The target is DSBA oxidoreductase from Halococcus.

Target sequence: MTEYVDYSCPHCRDYALNTFPQIRREFVASGAVRYVHHDFPIPVNDWSRPAANAAREVQRLGGDQAMFAYTVALFRRQDDFSHGLFKDLAAELNANIDGEKVRQAAKTGAYCKLLNAEAKQASDRGVSATPTVYVNEEKLEAPSANSLIDAIEKAQ

Starting binder sequence: QQVYIVVLDDGLDVLFNKPIPPELNRKFYESAKTDEGLEEVYELLKEYFSEEEAKAIYEQAKKALERYLKLQQ

Here is the predicted structure of the unmutated complex.
């Protein structure tokens, strides 16, 4: 299962907060389904790439689960994006994560090569909207929980 | 080990560093909305973790529940 994400996209926020948590609980947390996060800043706005850089720095500093938790925190505060917010959310998440490093990664575009490569891979695959979710080769755009569950169960 | 407890509008979700049966995550989400429900979750955690690990997760969940309840008010 691969999700293509822009952190400034309102539909990505809705998916992350209202759809994906059930899928994560039922299939991803057990290891029944492998989940892959894929950055695809369209961008929706000027914060799309800074937010993606912040999240990748959280991943480097705290691992994949830190990044997943940070993603939820970002989407809950989507209307309030700032470099200061990226720092504060990271520090609140885990005292061992240096929020200033997260802020600097967002400011400098520390992961620009990774983001460019992922955007190209997404475009080459025919991804043109966010959120886009693949269950194996089945493409789902802004899916409901029920449509995802159906696709996952058919793929098992 | 490090867990992350995610505060959603309709409950708490937990990210474990190891594969976890859906039943535990489901119970956490459904029941850890009150102090009483969290105690039920703590008893279930002891079935999957050592007493030390279950207690550490429980203490993090108590802090997350306080934040969740404040957001509901």
């Amino acid at each position: 299962m691969t999700e293509y994400v822009d952190y400034s996209c309102p539909h990505c926020r809705d998916y992350a907060l209202n759809t994906f948590p059930q899928i994560r609980r039922e299939f991803v947390a057990s290891g029944a389904v492998r989940y892959v996060h894929h950055d695809f800043p369209i961008p929706v706005n000027d914060w799309s790439r800074p937010a993606a850089n912040a999240a990748r720095e959280v991943q480097r500093l705290g691992g994949d689960q830190a990044m997943f938790a940070y993603t939820v925190a970002l989407f809950r505060r989507q209307d309030d994006f700032s470099h200061g917010l990226f720092k504060d959310l990271a520090a609140e998440l885990n005292a061992n994560i240096d929020g200033e490093k997260v802020r600097q990664a967002a400011k400098t575009g520390a992961y620009c090569k990774l983001l460019n490569a992922e955007a190209k891979q997404a475009s080459d695959r025919g991804v043109s909207a966010t959120p886009t979710v693949y269950v194996n080769e089945e493409k789902l755009e802004a899916p409901s929980a029920n449509s995802l569950i159906d696709a996952i169960e058919k793929a098992q | 080990q490090q867990v992350y407890i995610v505060v959603l509008d309709d409950g708490l979700d937990v990210l474990f560093n190891k594969p976890i049966p859906p039943e535990l995550n489901r119970k956490f989400y459904e029941s850890a909305k009150t102090d009483e429900g969290l105690e039920e979750v703590y008893e279930l955690l002891k079935e999957y973790f050592s007493e030390e690990e279950a207690k550490a997760i429980y203490e993090q969940a108590k802090k997350a529940l306080e934040r969740y309840l404040k957001l509901q008010q």

Every structure and outcome here comes from computer prediction, and none has been measured in an experiment.

## Design 1: Phe16Lys

We begin with Phe16Lys in a binder loop, and predicted binding falls sharply. Phe16 makes a backbone hydrogen bond to the target's Gln65, whereas the lysine variant has no reliable binding pose. Lysine could make the same backbone bond, so the aromatic ring may be needed to shape the loop. The starting design remains our parent sequence, the one we build on and compare against.

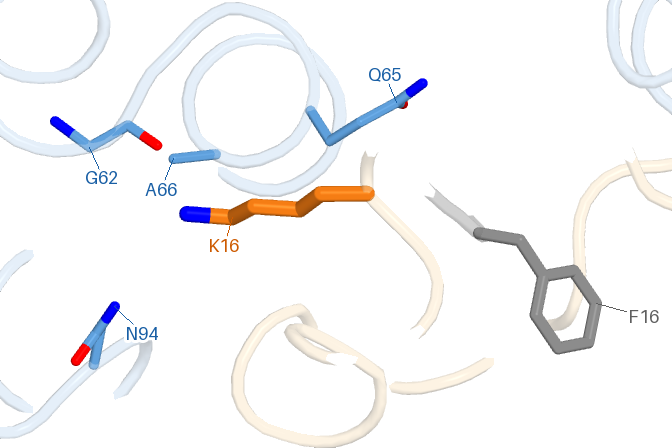
Phe16Lys laid onto the parent's pose near target Gln65, Ala66 and Asn94, with the old side chain gray, the new one orange and target residues blue. Dashes in these pictures mark polar contacts in a single prediction; the discussion ignores those that don't recur across predictions.

## Design 2: Ile20Leu

Ile20Leu, also in a loop, improves predicted binding. Isoleucine forms backbone-to-backbone hydrogen bonds with the target's Ala29 and Ser30, while leucine only grazes those residues, so the contacts do not explain the gain. Leu20 enters the parent sequence.

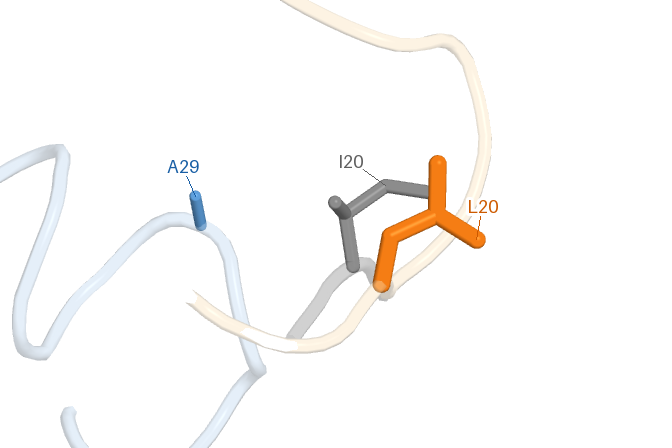
Ile20Leu beside target Ala29.

## Design 3: Lys18His

With Lys18His, in the same loop, predicted binding is greatly reduced. Lysine only brushes the target's Ala29, and histidine has no consistent contact. Elsewhere, binder Phe16 loses its backbone hydrogen bond to target Gln65, and binder Arg26 loses its salt bridge to target Glu26. Perhaps this position helps arrange the loop and its neighbors. We keep lysine.

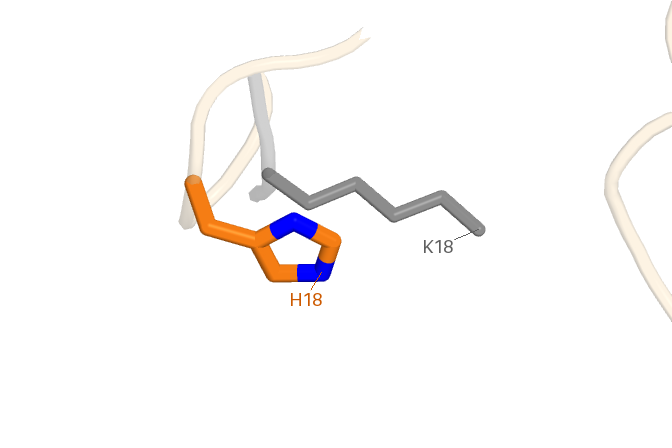
Lys18His, with no target residue near enough to be drawn.

## Design 4: Val6Phe

Val6Phe, on the binder's first strand, leaves predicted binding about the same. Valine rests against the target's Ala69 and Val72, and phenylalanine reaches Arg24 as well. But binder Leu15 loses its packing against target Arg24, Phe68 and Ala69. The ring seems to take space from its neighbor, trading one set of contacts for another. Valine stays.

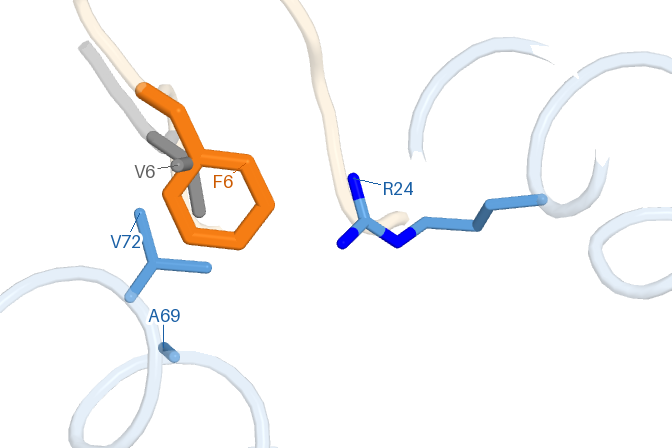
Val6Phe with target Arg24, Ala69 and Val72.

## Design 5: Leu15Val

On the second strand, Leu15Val brings an improvement in predicted binding. Leucine lies against the target's Arg24, Phe68 and Ala69, while the shorter valine meets Gln65 and Phe68. Binder Asp9 gains a salt bridge to target Arg13 and packing against Leu17, and binder Val7 swaps its backbone hydrogen bond to target Arg76 for packing against it.

A smaller, strand-favoring side chain may let this part of the binder settle more comfortably. We carry Val15 forward.

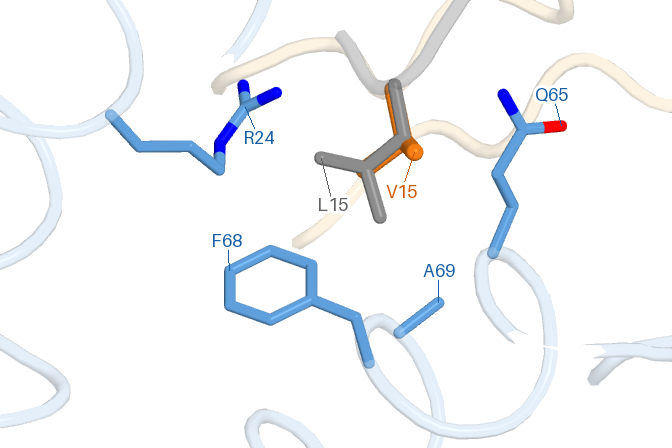
Leu15Val among target Arg24, Gln65, Phe68 and Ala69.

## Design 6: Asp9Met

Asp9Met causes a large drop in predicted binding. In the loop between the binder's strands, aspartate forms salt bridges with the target's Arg13 and Arg76 and leans on Leu17. With methionine, no dependable pose emerges. An uncharged side chain cannot pair with those arginines, which probably accounts for the loss. Asp9 is retained.

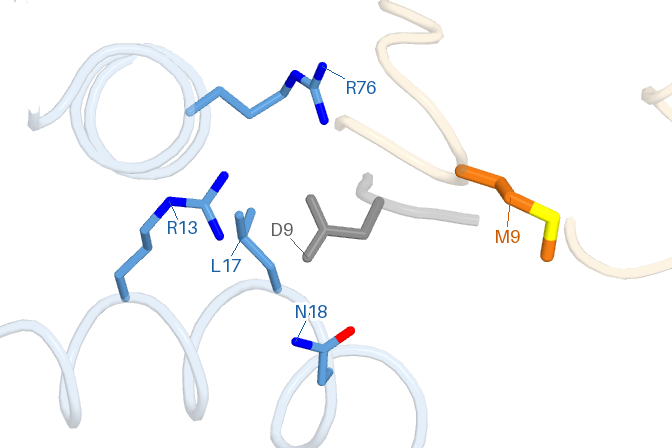
Asp9Met laid onto the parent's pose near target Arg13, Leu17 and Arg76.

## Design 7: Val7Ile

Predicted binding improves with Val7Ile, on the first strand. Both residues pack against the target's Arg76, so no new partner is involved. Isoleucine keeps the branching that suits a strand, and its extra carbon may cover more of the arginine's nonpolar stem. Ile7 joins Val15 and Leu20 in the parent sequence.

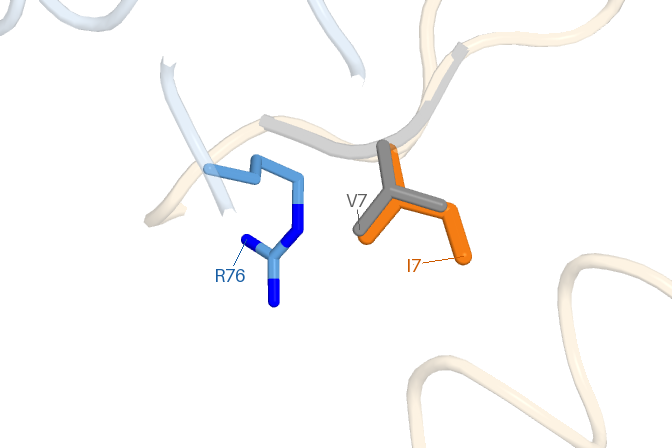
Val7Ile against target Arg76.

## Design 8: Leu71Phe

Leu71Phe, in the binder's third helix, reduces predicted binding. Old and new side chains alike make only glancing contact with the target's Arg76, so the interface offers no clear explanation. The ring might fit less well within the binder itself. We stay with leucine.

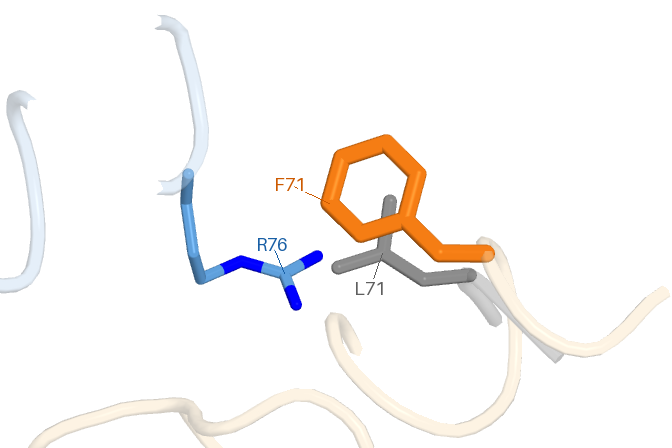
Leu71Phe near target Arg76.

## Design 9: Asp9Tyr

For Asp9Tyr, predicted binding is far below the parent's. Tyrosine hydrogen-bonds to the target's Arg13 and still touches Leu17, but aspartate's salt bridges are gone. Target Arg76 also loses its packing with binder Ile7 and its hydrogen bond to the backbone of binder Leu8. Taken with methionine, this suggests that neither nonpolar contact nor a neutral hydrogen bond replaces the negative charge. The parent keeps aspartate.

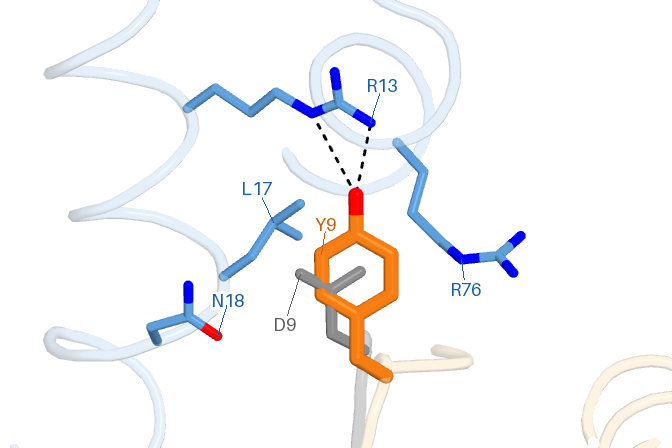
Asp9Tyr with target Arg13, Leu17 and Arg76.

## Design 10: Leu20Ile

Leu20Ile restores the starting residue, and predicted binding is essentially unchanged. Where leucine skims the target's Ala29 and Ser30, isoleucine regains a backbone hydrogen bond with Ala29, but binder Pro19 and Pro22 lose their packing on target Ser30. These changes may cancel out. Leucine's earlier advantage does not show in this background, so it may depend on the rest of the sequence. Leu20 remains.

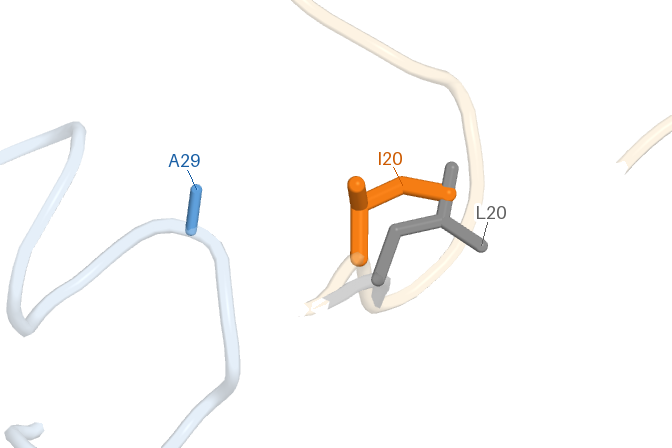
Leu20Ile beside target Ala29.

## Design 11: Pro19His

Next door, Pro19His makes little difference to predicted binding. Proline sits against the target's Ser30. Histidine packs against Ser30 and Gly31 and hydrogen-bonds to the backbone of Ala29 and Gly31. Those added contacts bring no net benefit, possibly because giving up proline loosens the binder's loop. The substitution is not carried forward.

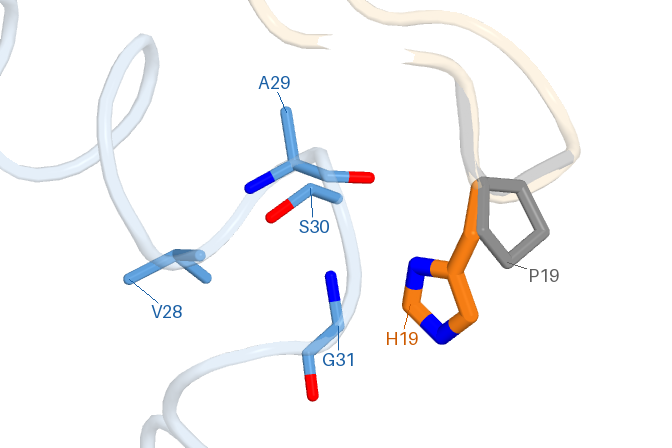
Pro19His by target Ala29, Ser30 and Gly31.

## Design 12: Asp13Gln

Predicted binding is much reduced by Asp13Gln, on the second strand. Aspartate forms salt bridges with the target's Arg24 and Arg25 and also packs against Arg25, while the glutamine variant cannot be placed on the target with confidence. Glutamine is polar but neutral, and longer too. Losing the charge beside these arginines is the likely cause, and we keep Asp13.

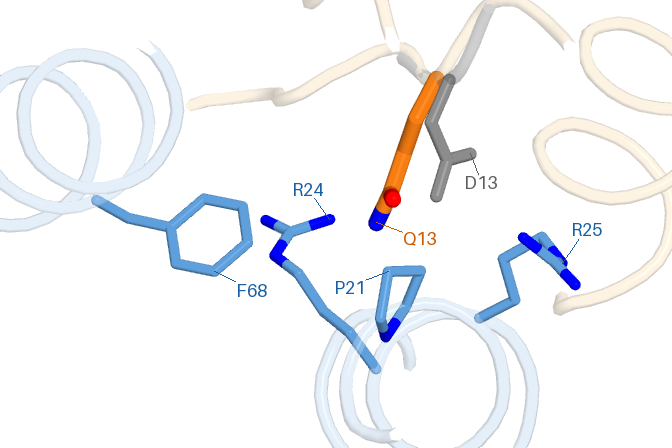
Asp13Gln near target Pro21, Arg24, Arg25 and Phe68.

## Design 13: Leu8Arg

Leu8Arg, in the loop between the strands, lowers predicted binding substantially. Leucine packs against the target's Pro21, and its backbone hydrogen-bonds to Arg76. Arginine keeps the Pro21 contact, touches Leu17 and bonds to that residue's backbone, but loses the bond to Arg76.

Elsewhere, binder Ile7 exchanges packing on target Arg76 for a backbone hydrogen bond, binder Tyr4 gains packing on target Asn94, and binder Leu20 gains a backbone bond with target Ala29. Binder Asp9, however, loses its salt bridge to target Arg13. That loss, along with a new positive charge on an arginine-rich surface, plausibly outweighs the gains. Leucine stays.

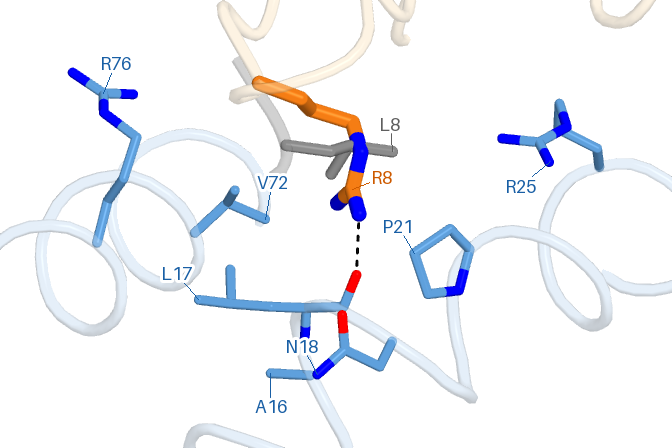
Leu8Arg among target Leu17, Pro21, Arg25 and Arg76.

## Design 14: Tyr4Asn

Tyr4Asn, on the first strand, gives much weaker predicted binding. Tyrosine spreads across the target's Gln65, Ala66, Ala69 and Leu93 and hydrogen-bonds to Asn94. Asparagine keeps only the Ala69 contact. It appears too small to cover this patch or reach the polar partner at its edge, so Tyr4 is retained.

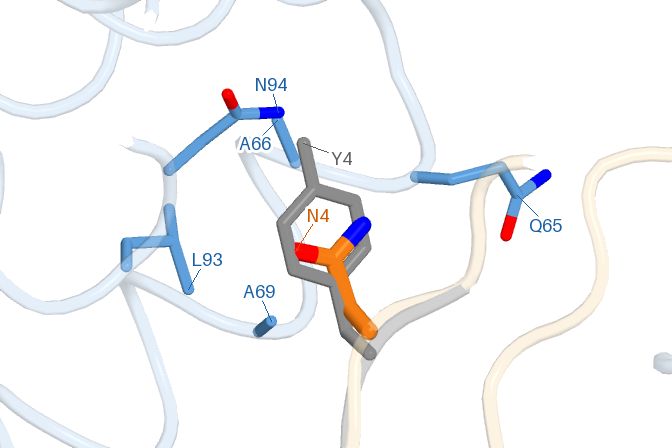
Tyr4Asn with target Gln65, Ala66, Ala69, Leu93 and Asn94.

## Design 15: Pro22Tyr

In the binder's first helix, Pro22Tyr cuts predicted binding steeply. Proline nestles against the target's Glu26 and Ser30, whereas tyrosine touches only Glu26. The salt bridge from binder Arg26 to target Glu26 also disappears. A compact proline may seat the helix in a way that a bulky ring cannot. We keep proline.

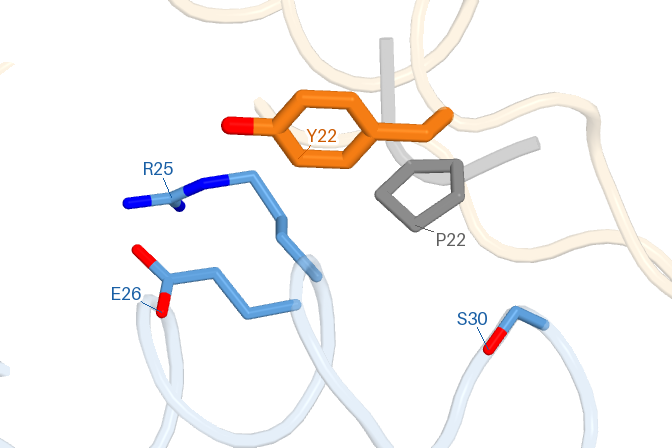
Pro22Tyr near target Arg25, Glu26 and Ser30.

## Design 16: Ile7Phe

Ile7Phe produces no appreciable change in predicted binding. Phenylalanine packs against the target's Arg76, as isoleucine does. With valine also tried, this position seems to benefit from a somewhat larger nonpolar side chain, but an aromatic ring adds nothing further. Ile7 stays in the parent sequence.

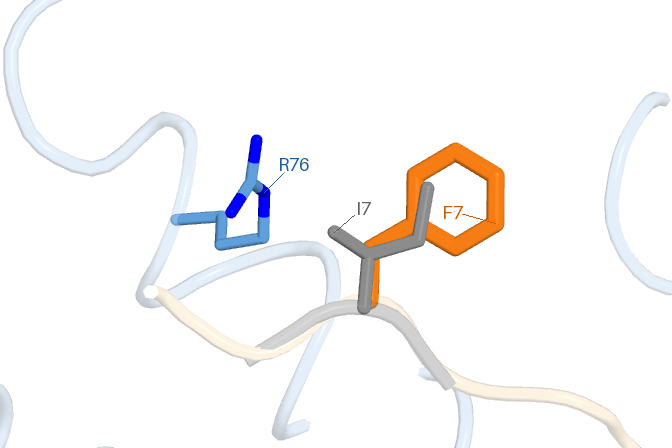
Ile7Phe against target Arg76.

## Design 17: Asp9Glu

With Asp9Glu, predicted binding holds roughly level. Glutamate keeps the salt bridge to the target's Arg13 and the packing against Leu17. It loses the salt bridge to target Arg76, and binder Leu8 loses its backbone bond there too. Set beside methionine and tyrosine, this suggests that a negative charge paired with Arg13 matters more than exact side-chain length. Aspartate remains.

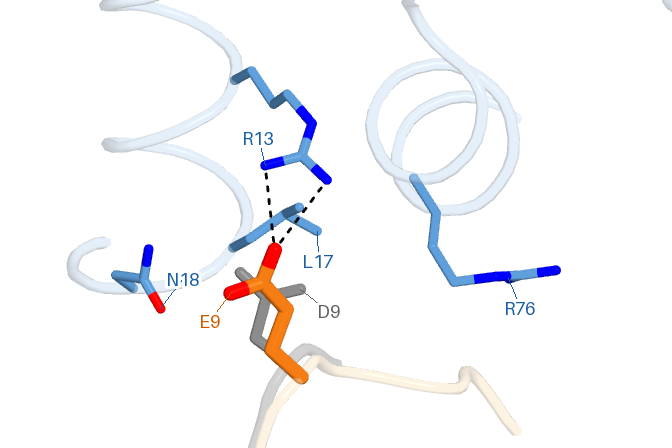
Asp9Glu with target Arg13, Leu17 and Arg76.

## What this target wants

The best design is Val7Ile + Leu15Val + Ile20Leu. Its predicted binding is greatly improved over the start, and its interface is modelled with confidence.

Final binder sequence: QQVYIVILDDGLDVVFNKPLPPELNRKFYESAKTDEGLEEVYELLKEYFSEEEAKAIYEQAKKALERYLKLQQ

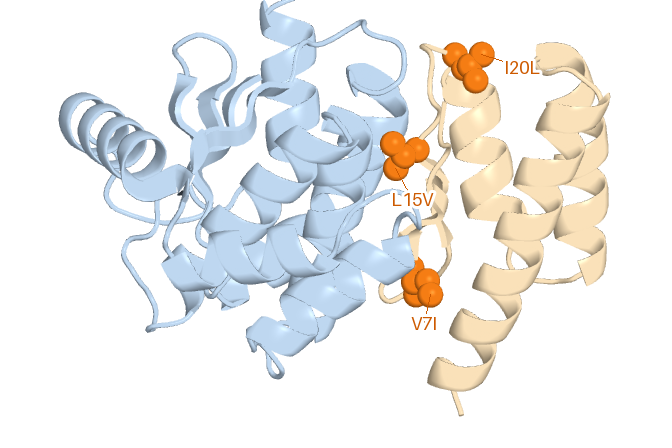
The whole final complex, with the target pale blue, the binder pale orange and the side chains that differ from the start as orange spheres.

The predictions favor acidic side chains facing the target's arginines: aspartate or glutamate at binder position 9, by Arg13, and aspartate at position 13, by Arg24 and Arg25. They disfavor each neutral replacement tried there, as well as arginine at position 8, where leucine covers target Pro21.

Along the binder's strands, they favor nonpolar side chains sized to each spot. Tyr4 spans the target patch from Gln65 to Leu93. Position 7 does best with isoleucine or phenylalanine against target Arg76, and position 15 prefers valine to leucine beside target Phe68. Position 6 accepts valine or phenylalanine against target Ala69 and Val72.

On the binder's first helix, the predictions favor keeping Pro22 against target Glu26 and Ser30. Binder Arg26 pairs with target Glu26, and binder Asn25 and Tyr29 rest on target Arg25, though these were never varied. Binder positions 19 and 20 are more forgiving in the later designs.

Finally, the predictions argue against shrinking Tyr4 to asparagine, enlarging Pro22 to tyrosine, or assuming that a residue with little side-chain contact is free to change. The substitutions tried at binder Phe16, Lys18 and Leu71 all reduce predicted binding.